The target is a MaoC-like domain-containing protein.

Target sequence: MVGPDPGMQRRLYFEDFEEGQVFELGEKTLTRDEIVAFAREFDPQPFHVDEEAAKGSAFGGLIASGWHTAAVFMRLYADAVLHRAESMGSPGVEELRWLKPVRPGDTLSARLVVLDTVPSRSRPGRGTVYFVSEVRNGRGEKVMSMKARGLFARRDGTH

Starting minibinder sequence: SKEGIKKMLERSEELLEKIEEGDLDSFVFYVPANYHLPPEVKEAYREFRHKMVPVFFRGKSEATRQKMIKLMKEFIEVLKKALKK

Modelled complex:
Amino acid sequence: MVGPDPGMQRRLYFEDFEEGQVFELGEKTLTRDEIVAFAREFDPQPFHVDEEAAKGSAFGGLIASGWHTAAVFMRLYADAVLHRAESMGSPGVEELRWLKPVRPGDTLSARLVVLDTVPSRSRPGRGTVYFVSEVRNGRGEKVMSMKARGLFARRDGTH
Amino acid sequence: SKEGIKKMLERSEELLEKIEEGDLDSFVFYVPANYHLPPEVKEAYREFRHKMVPVFFRGKSEATRQKMIKLMKEFIEVLKKALKK
């Protein structure tokens, strides 16, 4: 029997995460049209949707919603890690910071650092992965940071 | 063995100094990858992280900083004792 393709062989369970592990999640360049489209739906403040209003604002030009930056991170995380992992969701985000404006043409790169992995005593089939994530622009400046936890199924529930 | 402990001690003292100055986020990069450590030191390190990470996740309050300092100093003492053996 011929083995499956490599993508189908790389399921990540709780035990596959370890402290100190770094995931490089890839990158995304945000265009002006994308910034406006997201903001029109989710955060339609003038400086996110109207270039003339934005020029008159404290930002001096159009900027992406901070929630758009978070959504970009979430997509990169999902594509690089979660879609090949036994994710059981997350209880939330402990901290989210927007540190610098994101502008049309910025290339956002993300990475995730595993800080700790803790098996659940009350639910032996899962564990919690604590992580910090960063999003940086093309100049290497941090534009967003996140402290969060993910829940993942364990490979062997008899432990 | 003792080289790994000395390197970890140096990194730990650098982190303590940053935490005392108010730079709590320096903890994110405190990862002793590739250190060769005795099993009992590895266990102590893991217990330290299990206590420190939840504290770090509570925010950037002065109470958090003080607790991080306390945990860091306790782990540094473990490392110093390990070097004397």
């Amino acid at each position: 029997m011929v083995g499956p393709d490599p993508g189908m062989q790389r399921r990540l369970y709780f035990e596959d995460f370890e402290e100190g592990q770094v995931f490089e999640l890839g990158e995304k360049t945000l265009t002006r049209d994308e910034i406006v489209a997201f903001a029109r739906e989710f955060d339609p403040q003038p400086f996110h949707v109207d270039e003339e209003a934005a020029k008159g604002s404290a930002f001096g030009g159009l900027i992406a919603s901070g929630w758009h930056t978070a959504a970009v991170f979430m997509r990169l995380y999902a594509d690089a890690v979660l879609h090949r992992a036994e994710s059981m969701g997350s209880p939330g985000v402990e901290e989210l910071r927007w540190l610098k404006p994101v502008r049309p043409g910025d290339t956002l790169s993300a990475r995730l650092v595993v800080l700790d992995t803790v098996p659940s005593r009350s639910r032996p089939g899962r564990g919690t992965v604590y992580f910090v994530s960063e999003v940086r622009n093309g100049r290497g400046e941090k534009v967003m940071s996140m402290k969060a936890r993910g829940l993942f199924a364990r490979r062997d529930g008899t432990h | 063995s003792k080289e790994g402990i000395k390197k970890m001690l140096e990194r730990s003292e650098e982190l303590l100094e940053k935490i005392e100055e108010g730079d709590l986020d320096s903890f994110v990069f405190y990862v002793p990858a590739n250190y060769h450590l005795p099993p009992e030191v590895k266990e102590a390190y893991r217990e330290f992280r299990h206590k420190m990470v939840p504290v770090f996740f509570r925010g950037k309050s002065e109470a958090t900083r003080q607790k991080m300092i306390k945990l860091m100093k306790e782990f540094i003492e473990v490392l110093k004792k390990a070097l004397k053996k």

All structures and shifts in binding described here were predicted by computation, and none was confirmed by measurement.

## Trial 1: R49->V and V53->W

The variant with R49->V and V53->W, both in binder helix 3, was predicted to perform worse than the starting design. Neither design settled into a reliable pose, so contacts could not explain the drop, and the lost charge could not be separated from the added bulk. The starting design remained the template, meaning the best design so far, on which the next change was made.

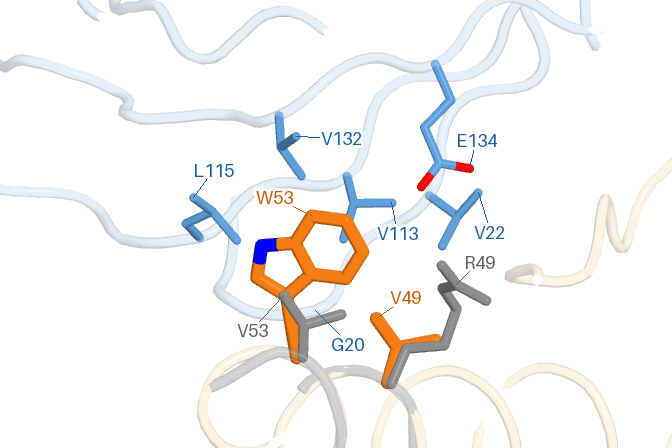
R49->V and V53->W near target V22, V113 and L115, with the old binder laid onto the new pose (old side chains gray, new ones orange, target residues blue). These views use one predicted model apiece and draw its polar contacts as dashes; the text counts only contacts that most of the models share.

## Trial 2: F56->E

Per the model, F56->E probably impaired recognition of the target, and it was dropped. Replacing an aromatic ring in helix 3 with a carboxylate may have removed useful hydrophobic surface, but neither version could be placed on the target with confidence.

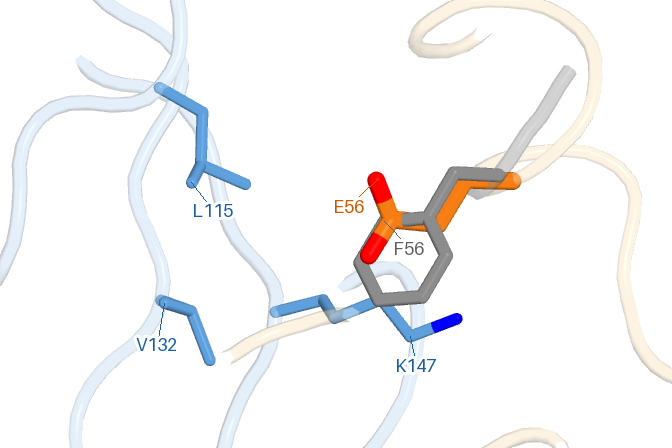
F56->E with target L115, V132 and K147.

## Trial 3: R46->K

Given R46->K, the model expected essentially unaltered binding. This helix 3 change preserved the positive charge, and the lysine found no lasting partner on the target. The template kept R46.

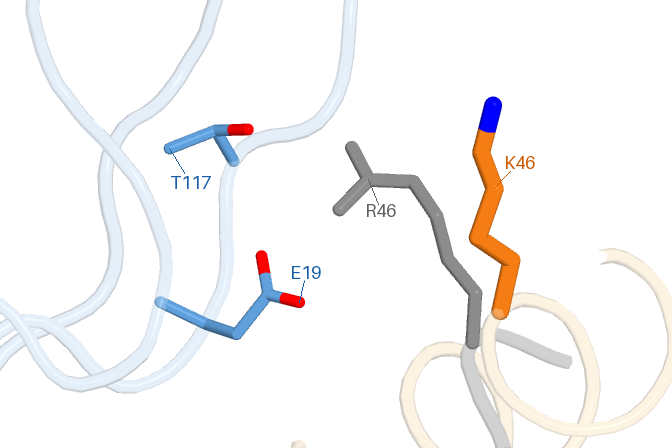
R46->K with target E19 and T117.

## Trial 4: P54->R

On this prediction, P54->R made binding stronger. Where the template had lacked a dependable pose, the new arginine in helix 3 formed a salt bridge with target D116 and lay against target Y130.

Arginine suits such a spot, since it can pair with a carboxylate while resting on an aromatic ring. Removing a proline may also have steadied the helix. This variant became the template.

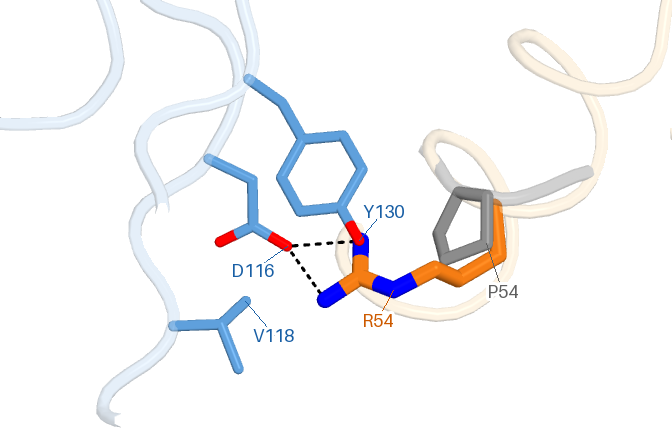
P54->R with target D116, V118 and Y130.

## Trial 5: Y45->E and F57->P

The variant with Y45->E and F57->P was predicted to perform far worse than the template. In binder helix 3, Y45 had rested against target E19, and F57 against target E94, Y130, F131, K147 and A148. Afterward there was no reliable pose.

A glutamate beside target E19 could be repelled, while proline would give up the ring's broad contact and could distort the helix. Either might have caused the loss, and both were discarded.

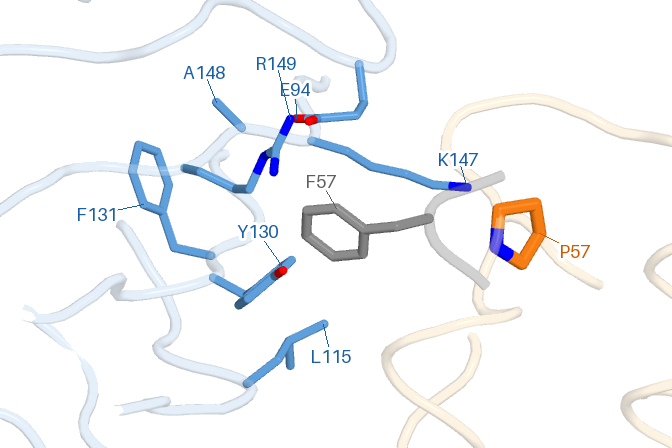
F57->P near target E94, Y130, F131, K147 and A148, with the variant laid onto the earlier design's pose.

## Trial 6: Y35->R and L37->P

Per the model, the loop changes Y35->R and L37->P probably enhanced recognition by a large margin. Binder Y35 had made no consistent contact, whereas R35 formed a salt bridge with target E18 and lay along target G20 and Q21. Binder position 37 had no steady partner as either leucine or proline.

Helix 2 shifted its contacts too. Binder V31 gained target L115 and binder P32 gained target G20 and V22, while binder F29 left target V113. A long cationic side chain plausibly suited the target's acidic loop, but the proline may have helped by shaping the binder's own loop, so the credit belonged to the pair. Both entered the template.

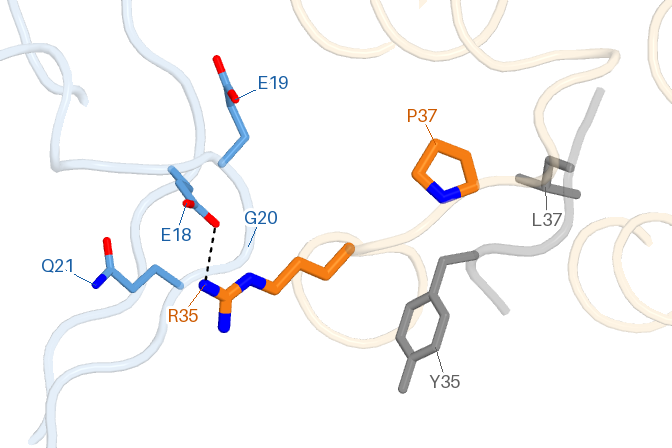
Y35->R and L37->P near target E18, E19, G20 and Q21, with the old binder laid onto the new pose.

## Trial 7: R65->K and V78->I

With R65->K and V78->I, binding was expected to stay about the same. Both were conservative changes in helix 4, at positions with no persistent target contact before or after. Neither was kept.

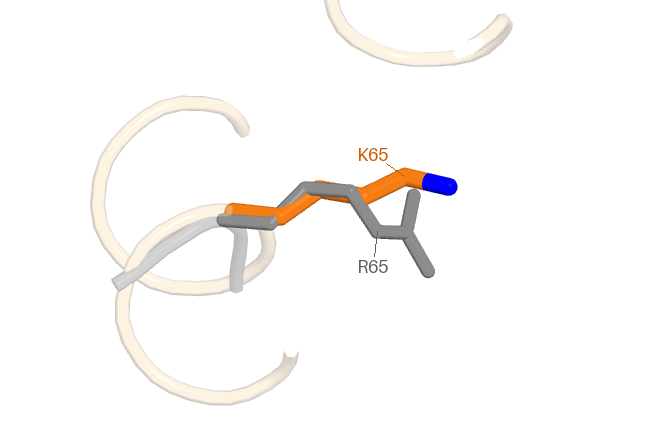
R65->K, with no target residue close enough to draw.

## Trial 8: P32->H and H50->R

On this prediction, P32->H and H50->R made binding little different. In helix 2, binder P32 had touched target G20, V22 and V113. The histidine kept the V22 contact and hydrogen-bonded to the backbone of target G20. In helix 3, binder R50 replaced a hydrogen bond to target D116 with a salt bridge and added a hydrogen bond to the backbone of target T117.

Meanwhile, binder R35 lost its bridge to target E18 and its contact with target Q21. The gains and losses may have cancelled, and the template stayed as it was.

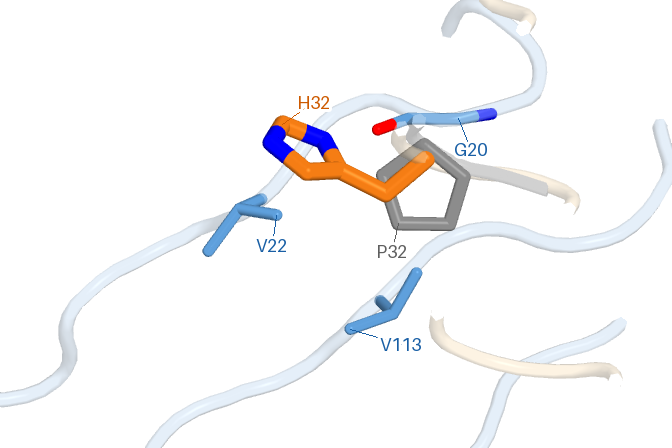
P32->H with target G20, V22 and V113.

## Trial 9: R49->M and F57->A

Against the target, the variant with R49->M and F57->A was computed to perform far worse than the template. Binder R49 had formed salt bridges with target E19 and D116 and a hydrogen bond to the backbone of target L115. Binder F57 had nestled among target E94, Y130, K147 and A148.

Methionine cannot form those bridges, and alanine is too short to stand in for a ring, which may be why the variant had no convincing pose. It was rejected. As in trial 5, F57 was removed alongside another residue, so its own share of the loss was unknown.

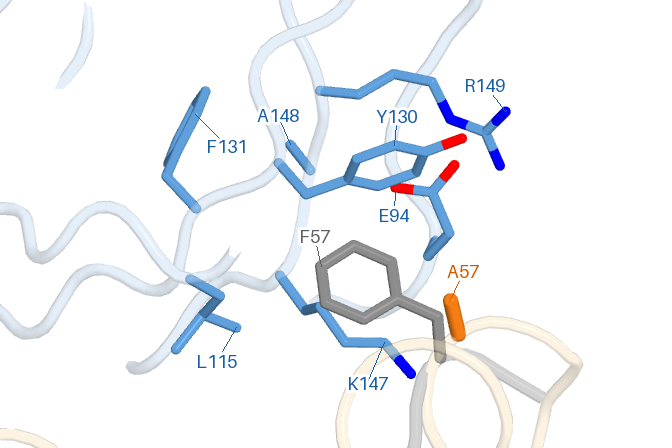
F57->A with target E94, Y130, K147 and A148 among the surrounding residues.

## Trial 10: R35->F and K60->N

Per the model, R35->F and K60->N probably impaired recognition severely. Locally, the change at binder loop position 60 looked favorable: a lysine close to the like-charged target R97 became an asparagine that hydrogen-bonded to target E95 and K147. Binder F35, however, retained none of the arginine's contacts with target E18, G20 and Q21.

Binder V31 also lost target L115, and binder P32 lost target G20 and V22. Older contacts returned, with binder F29, Y45 and F57 meeting target V113, E19 and F131, respectively. This looked like a reversal of trial 6, which pointed toward position 35 without proving it responsible. Neither change was carried forward.

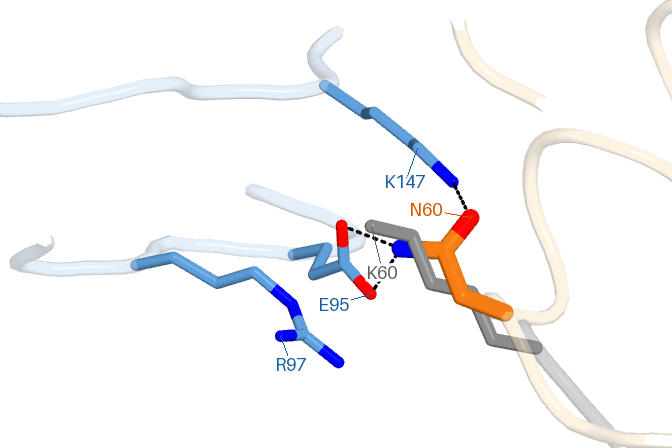
K60->N with target E95, R97 and K147.

## Trial 11: P32->F and G59->Y

Given P32->F and G59->Y, the model expected diminished binding. Binder F32 touched only target V22, losing the proline's contacts with target G20 and V113. Binder G59, in a loop, had just grazed target K147, and tyrosine there found no stable contact. The larger rings added no packing, and losing a flexible glycine may have strained the loop. The pair was set aside.

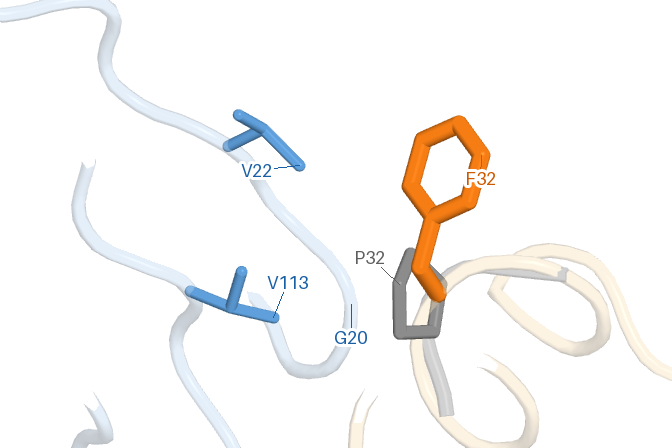
P32->F with target G20, V22 and V113.

## Trial 12: I5->V

On this prediction, I5->V made binding much weaker. Neither residue at this helix 1 position held a steady target contact, so direct contacts did not explain the result.

Elsewhere, binder V31 lost target L115 and binder P32 lost target G20 and V22, while binder F29 returned to target V113 and binder Y45 hydrogen-bonded to target E19. The shorter side chain may have altered the binder's internal packing enough to reposition helix 2. The template kept I5.

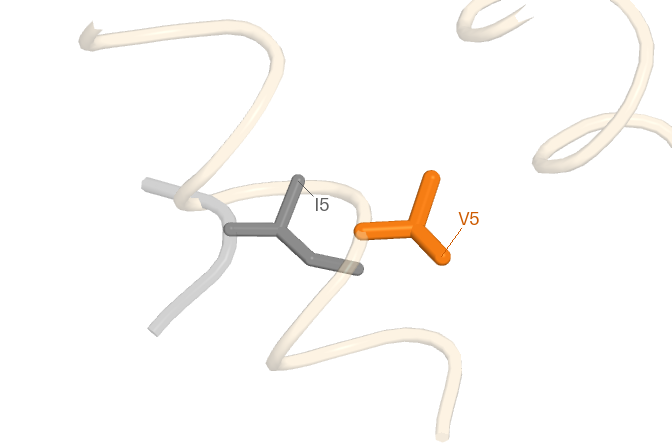
I5->V, with no target residue near enough to show.

## Trial 13: P32->Y and G59->Q

The variant with P32->Y and G59->Q was predicted to perform on par with the template. Binder Y32 touched only target V22, and binder Q59 had no regular partner. Binder R35 lost target E18 and Q21, and binder H50 lost its packing against target D116.

The contacts did not explain why those losses were tolerated. Still, an aromatic ring at position 32 could evidently be accommodated, so bulk there was not a sufficient explanation for trial 11. The template was unchanged.

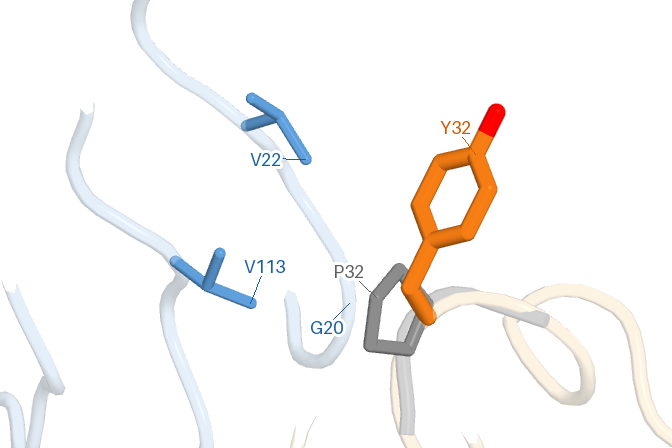
P32->Y with target G20, V22 and V113.

## Trial 14: F29->D and P32->A

Per the model, F29->D and P32->A in helix 2 probably enhanced recognition. Binder F29 had only brushed target R111 and E134, whereas D29 formed a salt bridge with target R111. Binder A32 made just glancing contact with target G20, V22 and V113, where proline had packed.

Trading a little-used hydrophobic ring for a complementary charge was a plausible source of the gain. Alanine might also have favored the helix, and the two effects were not separated. Both changes joined the template.

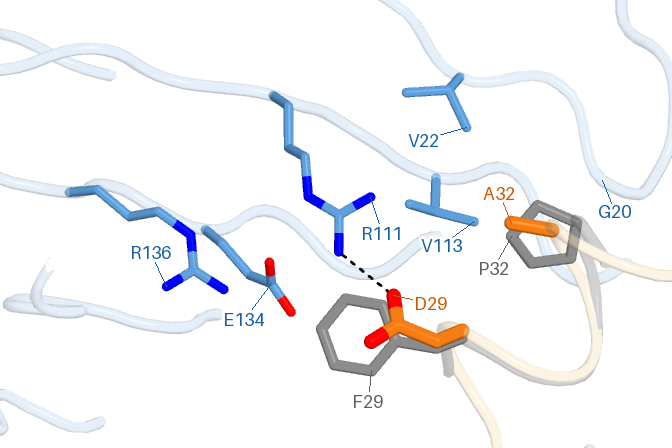
F29->D and P32->A with target G20, V22, R111, V113 and E134.

## Trial 15: K67->E

Given K67->E, the model expected much the same binding. Neither side chain at this helix 4 position engaged the target consistently, which probably explained why reversing the charge mattered so little. It was not adopted.

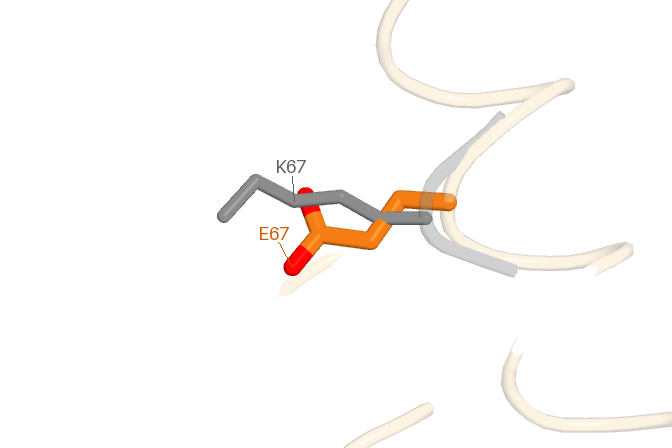
K67->E, with no target residue close enough to appear.

## The best design and what the target wants

The best design came from trial 14 and carried F29->D, P32->A, Y35->R, L37->P and P54->R. It was predicted to bind far better than the starting design, with a confidently modelled interface.

Final sequence: SKEGIKKMLERSEELLEKIEEGDLDSFVDYVAANRHPPPEVKEAYREFRHKMVRVFFRGKSEATRQKMIKLMKEFIEVLKKALKK

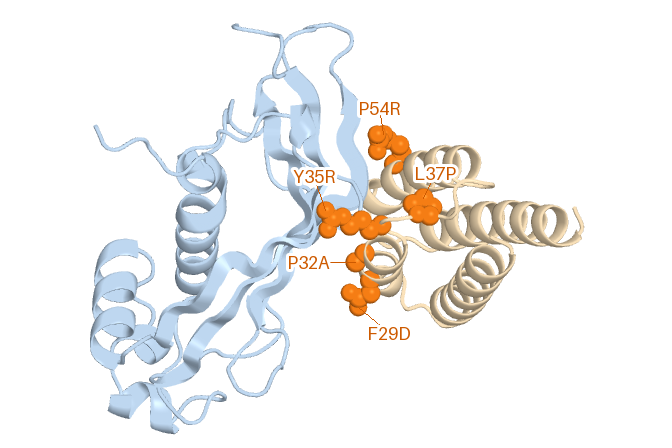
The whole final complex, with the target pale blue, the binder pale orange and the side chains that differ from the start as orange spheres.

The predictions favor hydrophobic side chains lying across the target's strands. Valines served at three binder positions: V28 against target V113 and V132, V31 against target L115, and V53 against target L115, D116 and Y130. Aromatic rings suited two more, with binder F56 on target L115 and K147, and binder F57 on target E94, Y130, K147 and A148. The backbone of binder F56 also hydrogen-bonded to target K147.

Around that patch, the predictions favor complementary polar groups. These were an acid at binder position 29 for target R111, arginine at 35 for target E18, arginine at 49 for target E19 and D116, and a hydrogen-bond donor at 50 for target D116. The bridge to target E18 could be lost without a net penalty in variants that retained R35. Arginine was also preferred to proline at binder position 54, although its initial contacts were not among those defining the final interface.

The predictions argue against an acid at binder position 56 and against shortening binder I5, even though it had no steady target contact. They also discourage removing binder R35, R49 or F57, with the caveat that this evidence came from paired changes. Binder position 32 accepted several side chains, and the helix 4 changes tested made little predicted difference.